Q: The target is a DUF1367 family protein from the Telluria group.

Target sequence: MTAIVLTKAAGGALVPVDQQAVEFLQKLKLGAGVTVEIKRNNNVAFHRKLFALANYAFECWEPGEKEYKGQQVEKQFDQFREDITILAGFYETRVRLDGTIRLIAKSWSFSSMNDAEKDRLYNSIINAVLKHIMRDMQRSDLDRIVDQLLSFT

Starting minibinder: NKRQKQVIFLLPLIFKLKKKPTKKNVKKLIKRGVEEKGIPKDFVKKVIKAVLEGKSDEELIKIIKDYYGVK

Predicted structure:
Amino acid sequence: MTAIVLTKAAGGALVPVDQQAVEFLQKLKLGAGVTVEIKRNNNVAFHRKLFALANYAFECWEPGEKEYKGQQVEKQFDQFREDITILAGFYETRVRLDGTIRLIAKSWSFSSMNDAEKDRLYNSIINAVLKHIMRDMQRSDLDRIVDQLLSFT
Amino acid sequence: NKRQKQVIFLLPLIFKLKKKPTKKNVKKLIKRGVEEKGIPKDFVKKVIKAVLEGKSDEELIKIIKDYYGVK
Repeated sequence: MTAIVLTKAAGGALVPVDQQAVEFLQKLKLGAGVTVEIKRNNNVAFHRKLFALANYAFECWEPGEKEYKGQQVEKQFDQFREDITILAGFYETRVRLDGTIRLIAKSWSFSSMNDAEKDRLYNSIINAVLKHIMRDMQRSDLDRIVDQLLSFT
Repeated sequence: NKRQKQVIFLLPLIFKLKKKPTKKNVKKLIKRGVEEKGIPKDFVKKVIKAVLEGKSDEELIKIIKDYYGVK
């Protein structure tokens, strides 16, 4: 089951809050009926803040020219998000068919997180971003940038 | 959200240009801003020029806010 986050707009329609929700809704055929389960999500502001941070960090990240079997490989936001989540310490382990260990990033769908858990996640993600992506930037500078990004919503 | 995608491209220009202030990189960033993000070319150039002139983060944010009509 796929979970997306929507917010109520003026006029009462539910609209997507991020690109992931937009892309999911675009896959639905015009006029198709869907069955949905709606749960209150008290984490919309936090979700927007965390995605603003992640998108800013992704844009700043320059991995260089990459190729595989002669084909250029472009950076992808979803993979970056999973990688930075793992680097922040939020992962589970899985055994592959060949016996090796794979790390799986924990989902950012935080419908039951309390404020302390949200703060811990955000602090761990921003610290991973500062450590691996923006080594010359102070935490306070990055906090300020995230606040400015949120002002454009 | 087109505006948010554009701002997410524009704010990092300080960081990107301080790391690699070459003419090649400037041309690449202009092309990306126009072609990938749909930002008018003259506005991408205006922001890049401000970064290269050494304007502060606050001044750059003001330029961007003024363009999009945000306080």

None of these binders has been made or assayed, so all structures and outcomes are predictions.

The first step makes the binder replacements R3Y and Q4A. What happens?

A: The pair is predicted to diminish binding sharply. R3 originally hydrogen-bonds to the backbone of target F152, while Q4 only grazes target T153. Losing that bond may matter, but the variant cannot be placed reliably, so the cause is uncertain.

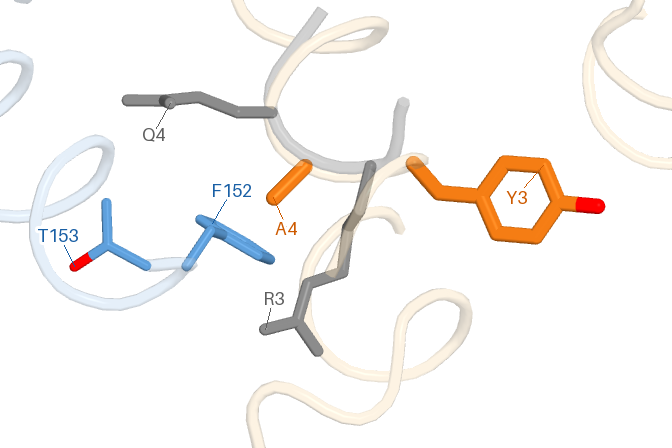
R3Y and Q4A overlaid on the earlier pose near target F152 and T153, with old side chains gray, new ones orange and target residues blue. Throughout, dashed lines are the polar contacts of just the one model drawn; the description keeps to bonds found in a majority of the models.

Q: What about K5M with K65M?

A: These are also predicted to diminish binding greatly. In the starting binder, K5 just brushes target Q19, whereas K65, on helix 4, hydrogen-bonds to target Q148 and rests against F152. That makes K65M the likelier cause, though there is no dependable pose to check.

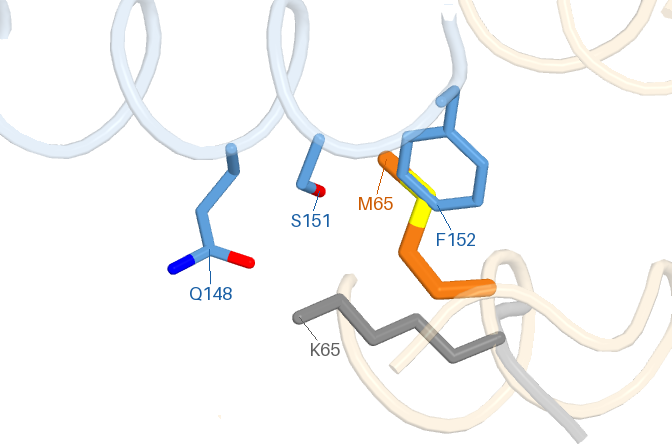
K65M overlaid on the earlier pose beside target Q148, S151 and F152.

Q: And I8V with P12F, in helix 1?

A: This step is predicted to boost binding greatly, and both replacements enter the running best. V8 keeps target L149, trading N55 for Y56 and E59. F12 lies against target Y56 and C60 as proline did, but leaves E59. The pose shifts, and binder F15 gains target M137 and D141. An aromatic ring may cover the patch better, and removing proline may steady the helix, but this step alone cannot divide the credit.

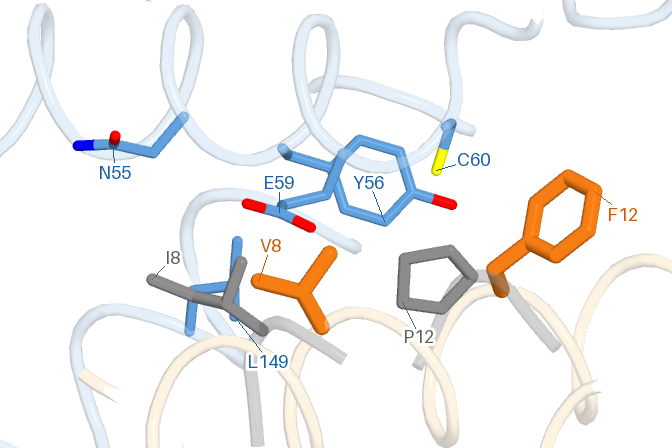
I8V and P12F with target N55, Y56, E59, C60 and L149.

Q: Does I61L make a difference?

A: Predicted binding is about the same, so I61 stays. Both isomers sit against target Q148 and F152, suggesting that this helix 4 site accepts either hydrophobic shape.

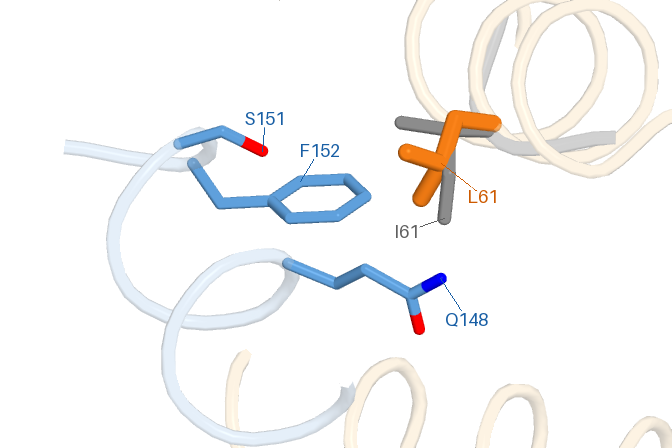
I61L beside target Q148, S151 and F152.

Q: How does K5R fare?

A: It leaves predicted binding essentially unchanged and is not kept. K5 leans on target E59, while arginine finds no lasting partner. Binder F9 and R32 pick up contacts with that glutamate, perhaps compensating.

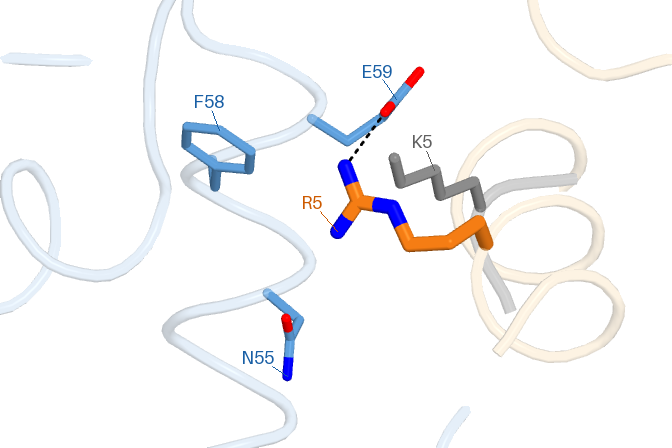
K5R near target N55, F58 and E59.

Q: What about reversing a charge in helix 2 with R32D?

A: Binding is predicted to hold steady, and R32 remains. Its salt bridge to target E62 gives way to two neighboring negative charges. That would normally be unfavorable, so this pairing seems to count for little.

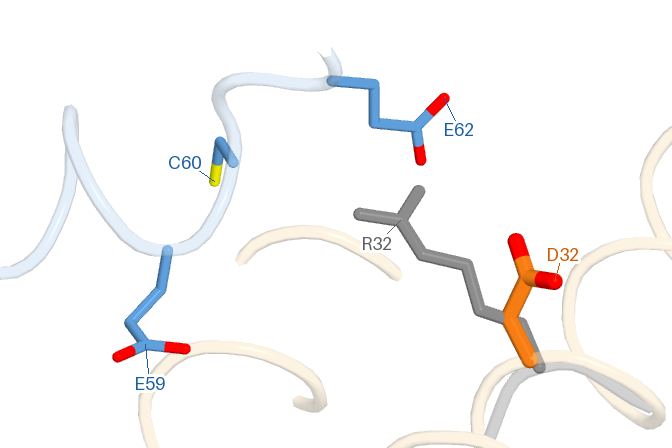
R32D near target E59, C60 and E62.

Q: What comes of K19R with K65L?

A: Together they are predicted to diminish binding severely. R19 preserves the hydrogen bond to the backbone of target D136. L65 still touches target F152, but cannot make lysine's hydrogen bonds to the side chain and backbone of target S151. Binder F15 also loses target D141 and I145. The missing bonds are a plausible cause, although neither replacement is isolated.

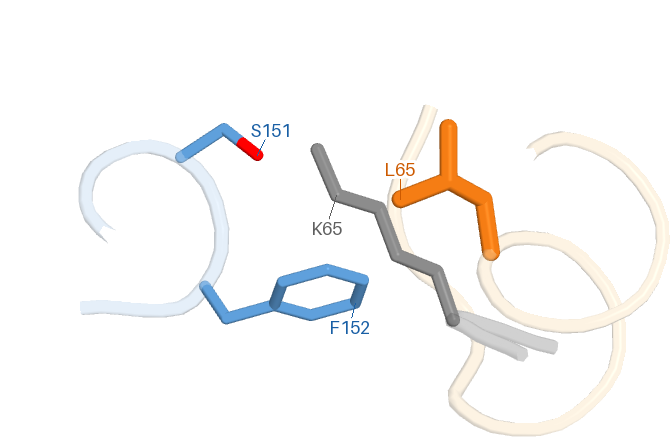
K65L beside target S151 and F152.

Q: And R3K?

A: No real change in binding is predicted, so it is set aside. In the running best, R3 hardly reaches target F152, and lysine makes no consistent contact, so there is probably little to lose.

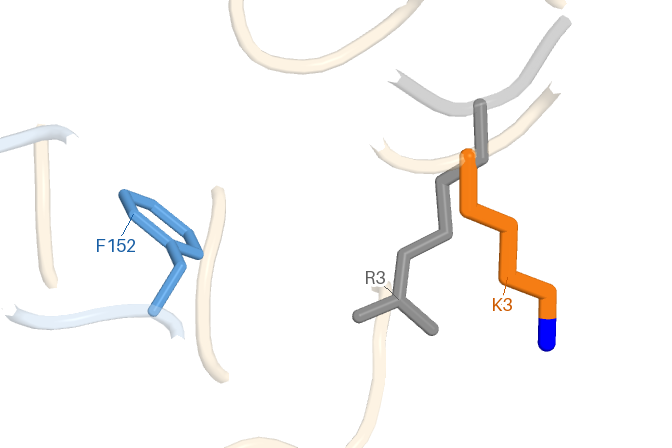
R3K near target F152.

Q: What do V7I and V8T do?

A: Predicted binding stays level, and neither is adopted. Binder position 7 meets target F152 with either side chain. T8, similar to valine in shape but more polar, keeps target Y56 and E59 while losing the hydrophobic L149.

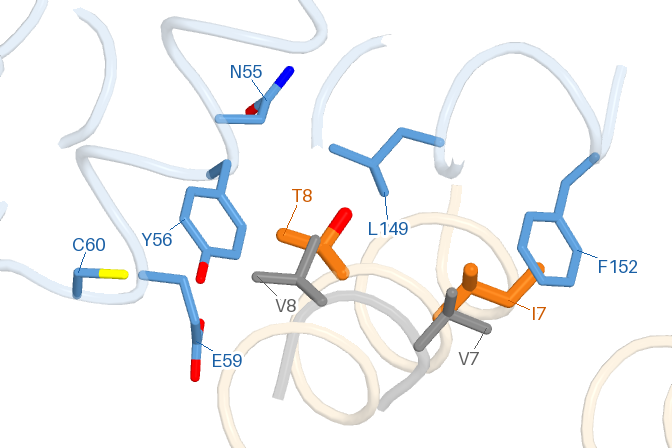
V7I and V8T with target Y56, E59, L149 and F152.

Q: How about V8I with L11F?

A: The pair is predicted to bind about as well as the running best, which stands. I8 adds target N55, and F11 adds target Y56 and F152 to leucine's Q148 and L149. Meanwhile binder F12 loses target Y56, and binder F15 loses target D141 and I145, so gains and losses may cancel.

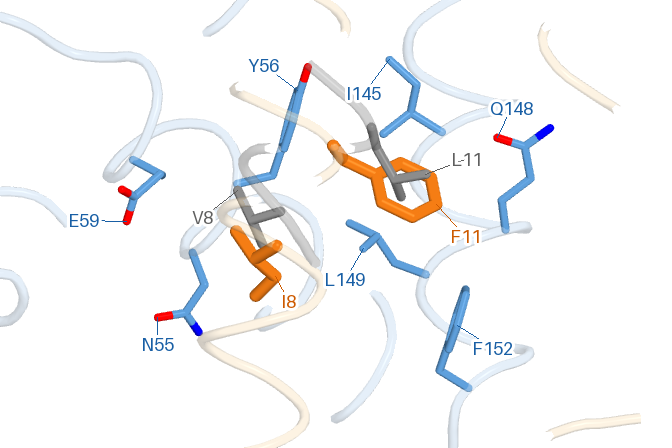
V8I and L11F among target N55, Y56, Q148, L149 and F152.

Q: What if K5R and V7I are combined?

A: The predicted effect on binding is negligible, and neither carries forward. Here R5 lies against target E59 and I7 against target F152, so both conservative replacements repeat the old contacts.

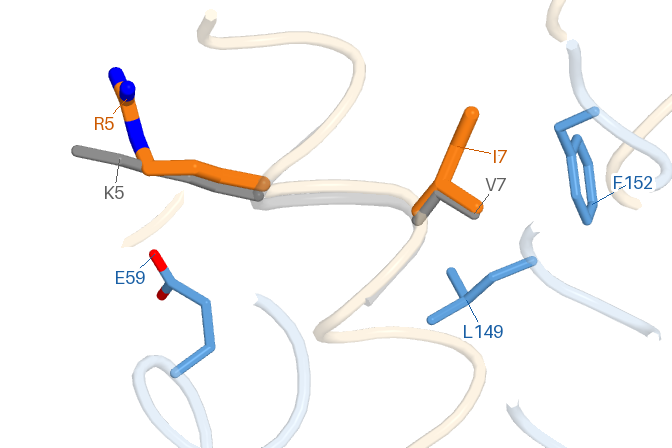
K5R and V7I with target E59, L149 and F152.

Q: What follows from K65Q and V70T?

A: They are predicted to diminish binding markedly. Q65 retains target F152 but loses the hydrogen bonds to S151, and T70, in a binder loop, scarcely meets the target F152 ring that valine rested on. Binder L11, F12 and F15 also lose contacts. Lysine's reach or charge may be needed, though the more polar threonine could share the blame.

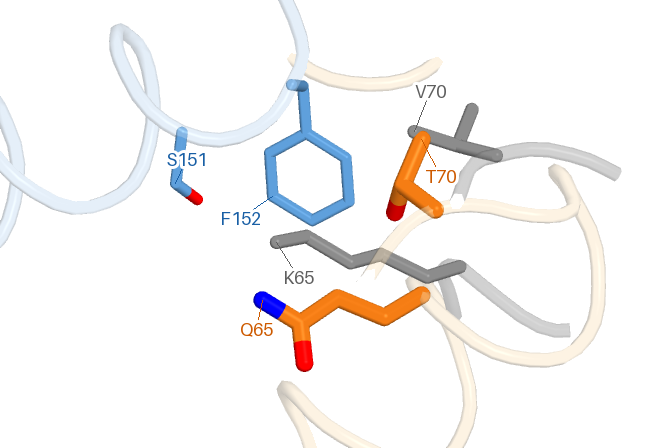
K65Q and V70T beside target S151 and F152.

Q: And F12W with R32M?

A: Modelled binding is much the same, leaving the running best in place. Tryptophan covers target Y56 and C60 as phenylalanine does, suggesting room for a larger ring. M32 gives up the salt bridge to target E62, which again looks dispensable.

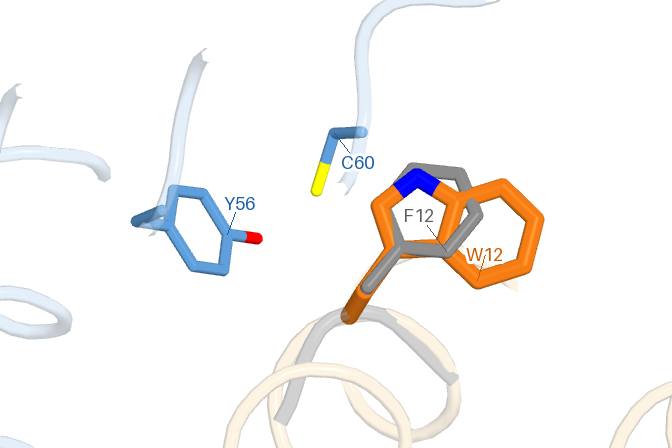
F12W against target Y56 and C60.

Q: What about the smaller side chains of V8A and F15L?

A: This step is predicted to diminish binding. A8 no longer reaches target L149. F15 spans target D136, M137, D141 and I145, of which leucine keeps only M137. Both replacements probably bury less surface, and their shares cannot be separated.

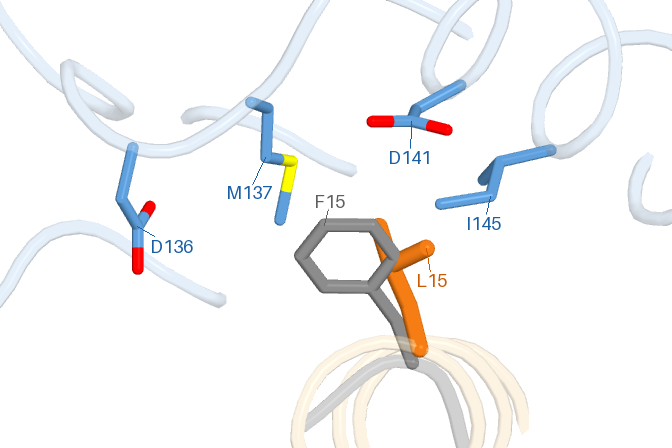
F15L with target D136, M137, D141 and I145.

Q: How do R32N and I61E fare?

A: They are predicted to diminish binding steeply. N32 has no stable partner in place of target E62. E61 gains a hydrogen bond to target S151 but gives up isoleucine's packing against Q148 and F152, and binder K65 loses its bond to that serine's backbone. Since other replacements of binder R32 are tolerated, a charge at hydrophobic position 61 is the likelier problem.

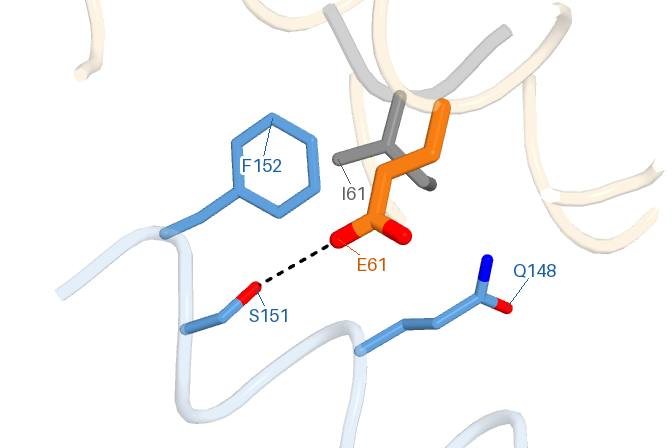
I61E beside target Q148, S151 and F152.

Q: What happens with K16Y and K65L?

A: These replacements are predicted to diminish binding by a wide margin. K16 forms a salt bridge with target D136, whereas tyrosine merely skims target E62. L65 again lacks the hydrogen bonds to target S151. Every variant replacing binder K65 has fared badly, which points to that lysine, though each carries another replacement.

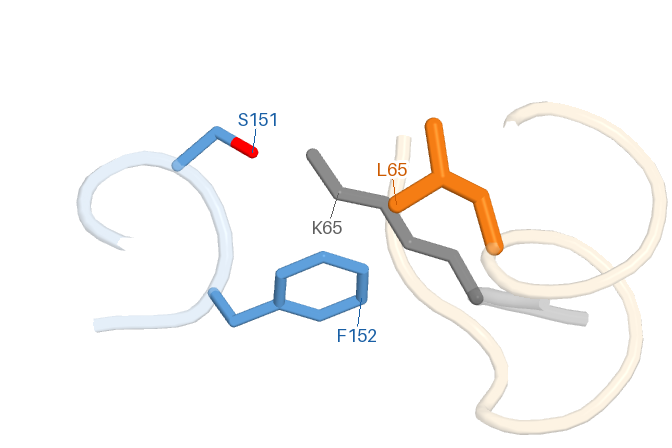
K65L with target S151 and F152.

Q: And F12Y with V70F?

A: Binding is expected to stay roughly where it is, so neither is retained. Y12 keeps target Y56 and C60, and F70 keeps target F152. Both sites seem to accept extra bulk without a clear reward.

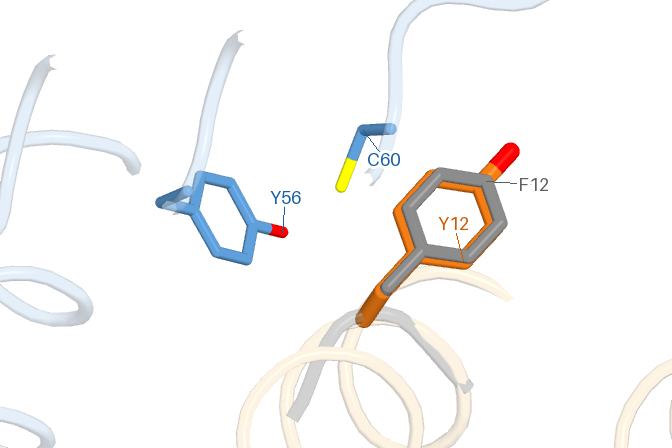
F12Y against target Y56 and C60.

Q: What does V8I do alone?

A: It is predicted to boost binding and joins the running best. Isoleucine keeps valine's contacts with target Y56, E59 and L149 and adds N55, while binder L11 gains target I145. The extra carbon probably fills the site better. The earlier pairing with L11F brought no gain, suggesting that phenylalanine there offsets the benefit.

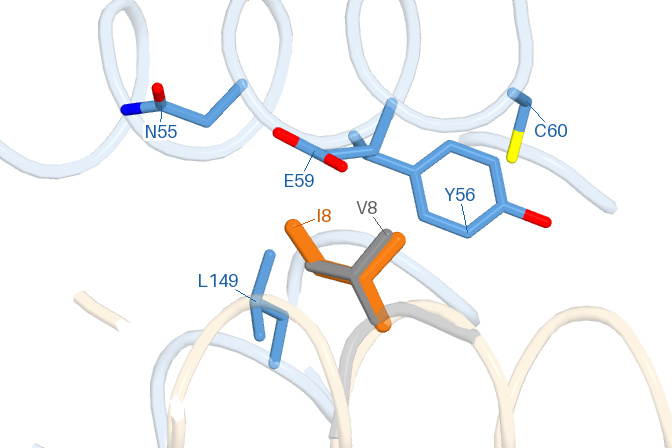
V8I with target N55, Y56, E59, C60 and L149.

Q: Which design is best overall?

A: It is this one: NKRQKQVIFLLFLIFKLKKKPTKKNVKKLIKRGVEEKGIPKDFVKKVIKAVLEGKSDEELIKIIKDYYGVK

Because position 8 has returned to isoleucine, it differs from the start only by P12F. That replacement alone is therefore predicted to boost binding greatly.

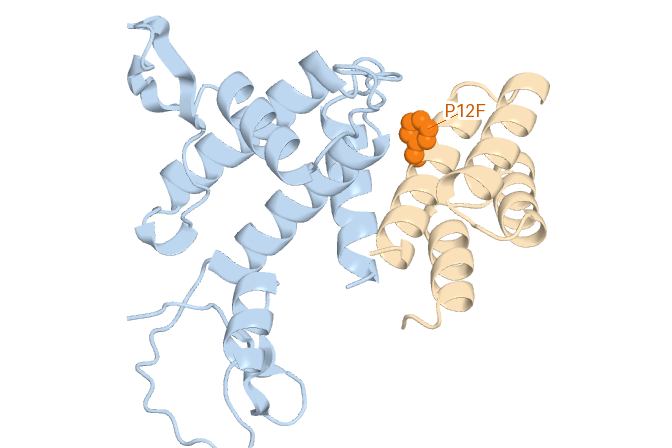
The final complex, with the target pale blue, the binder pale orange and the P12F side chain as orange spheres.

Q: What does this target want from a binder?

A: The predictions favor a hydrophobic face on helix 1. That means an aromatic ring at binder position 12 over target Y56 and C60, isoleucine at 8 reaching target N55 and L149, and leucine at 11 against target I145, Q148 and L149. Phenylalanine at 15 probably helps by spanning target M137 and its neighbors.

They also favor surrounding target F152 with nonpolar side chains at binder positions 7, 61, 64 and 70, with binder K65 hydrogen-bonding to target S151. Binder positions 5 and 32 appear more forgiving.

The clearest thing to avoid is proline at 12. On the less certain evidence of paired replacements, the predictions also disfavor replacing K65, putting a negative charge at 61, shrinking 8 and 15 together, and combining R3Y with Q4A.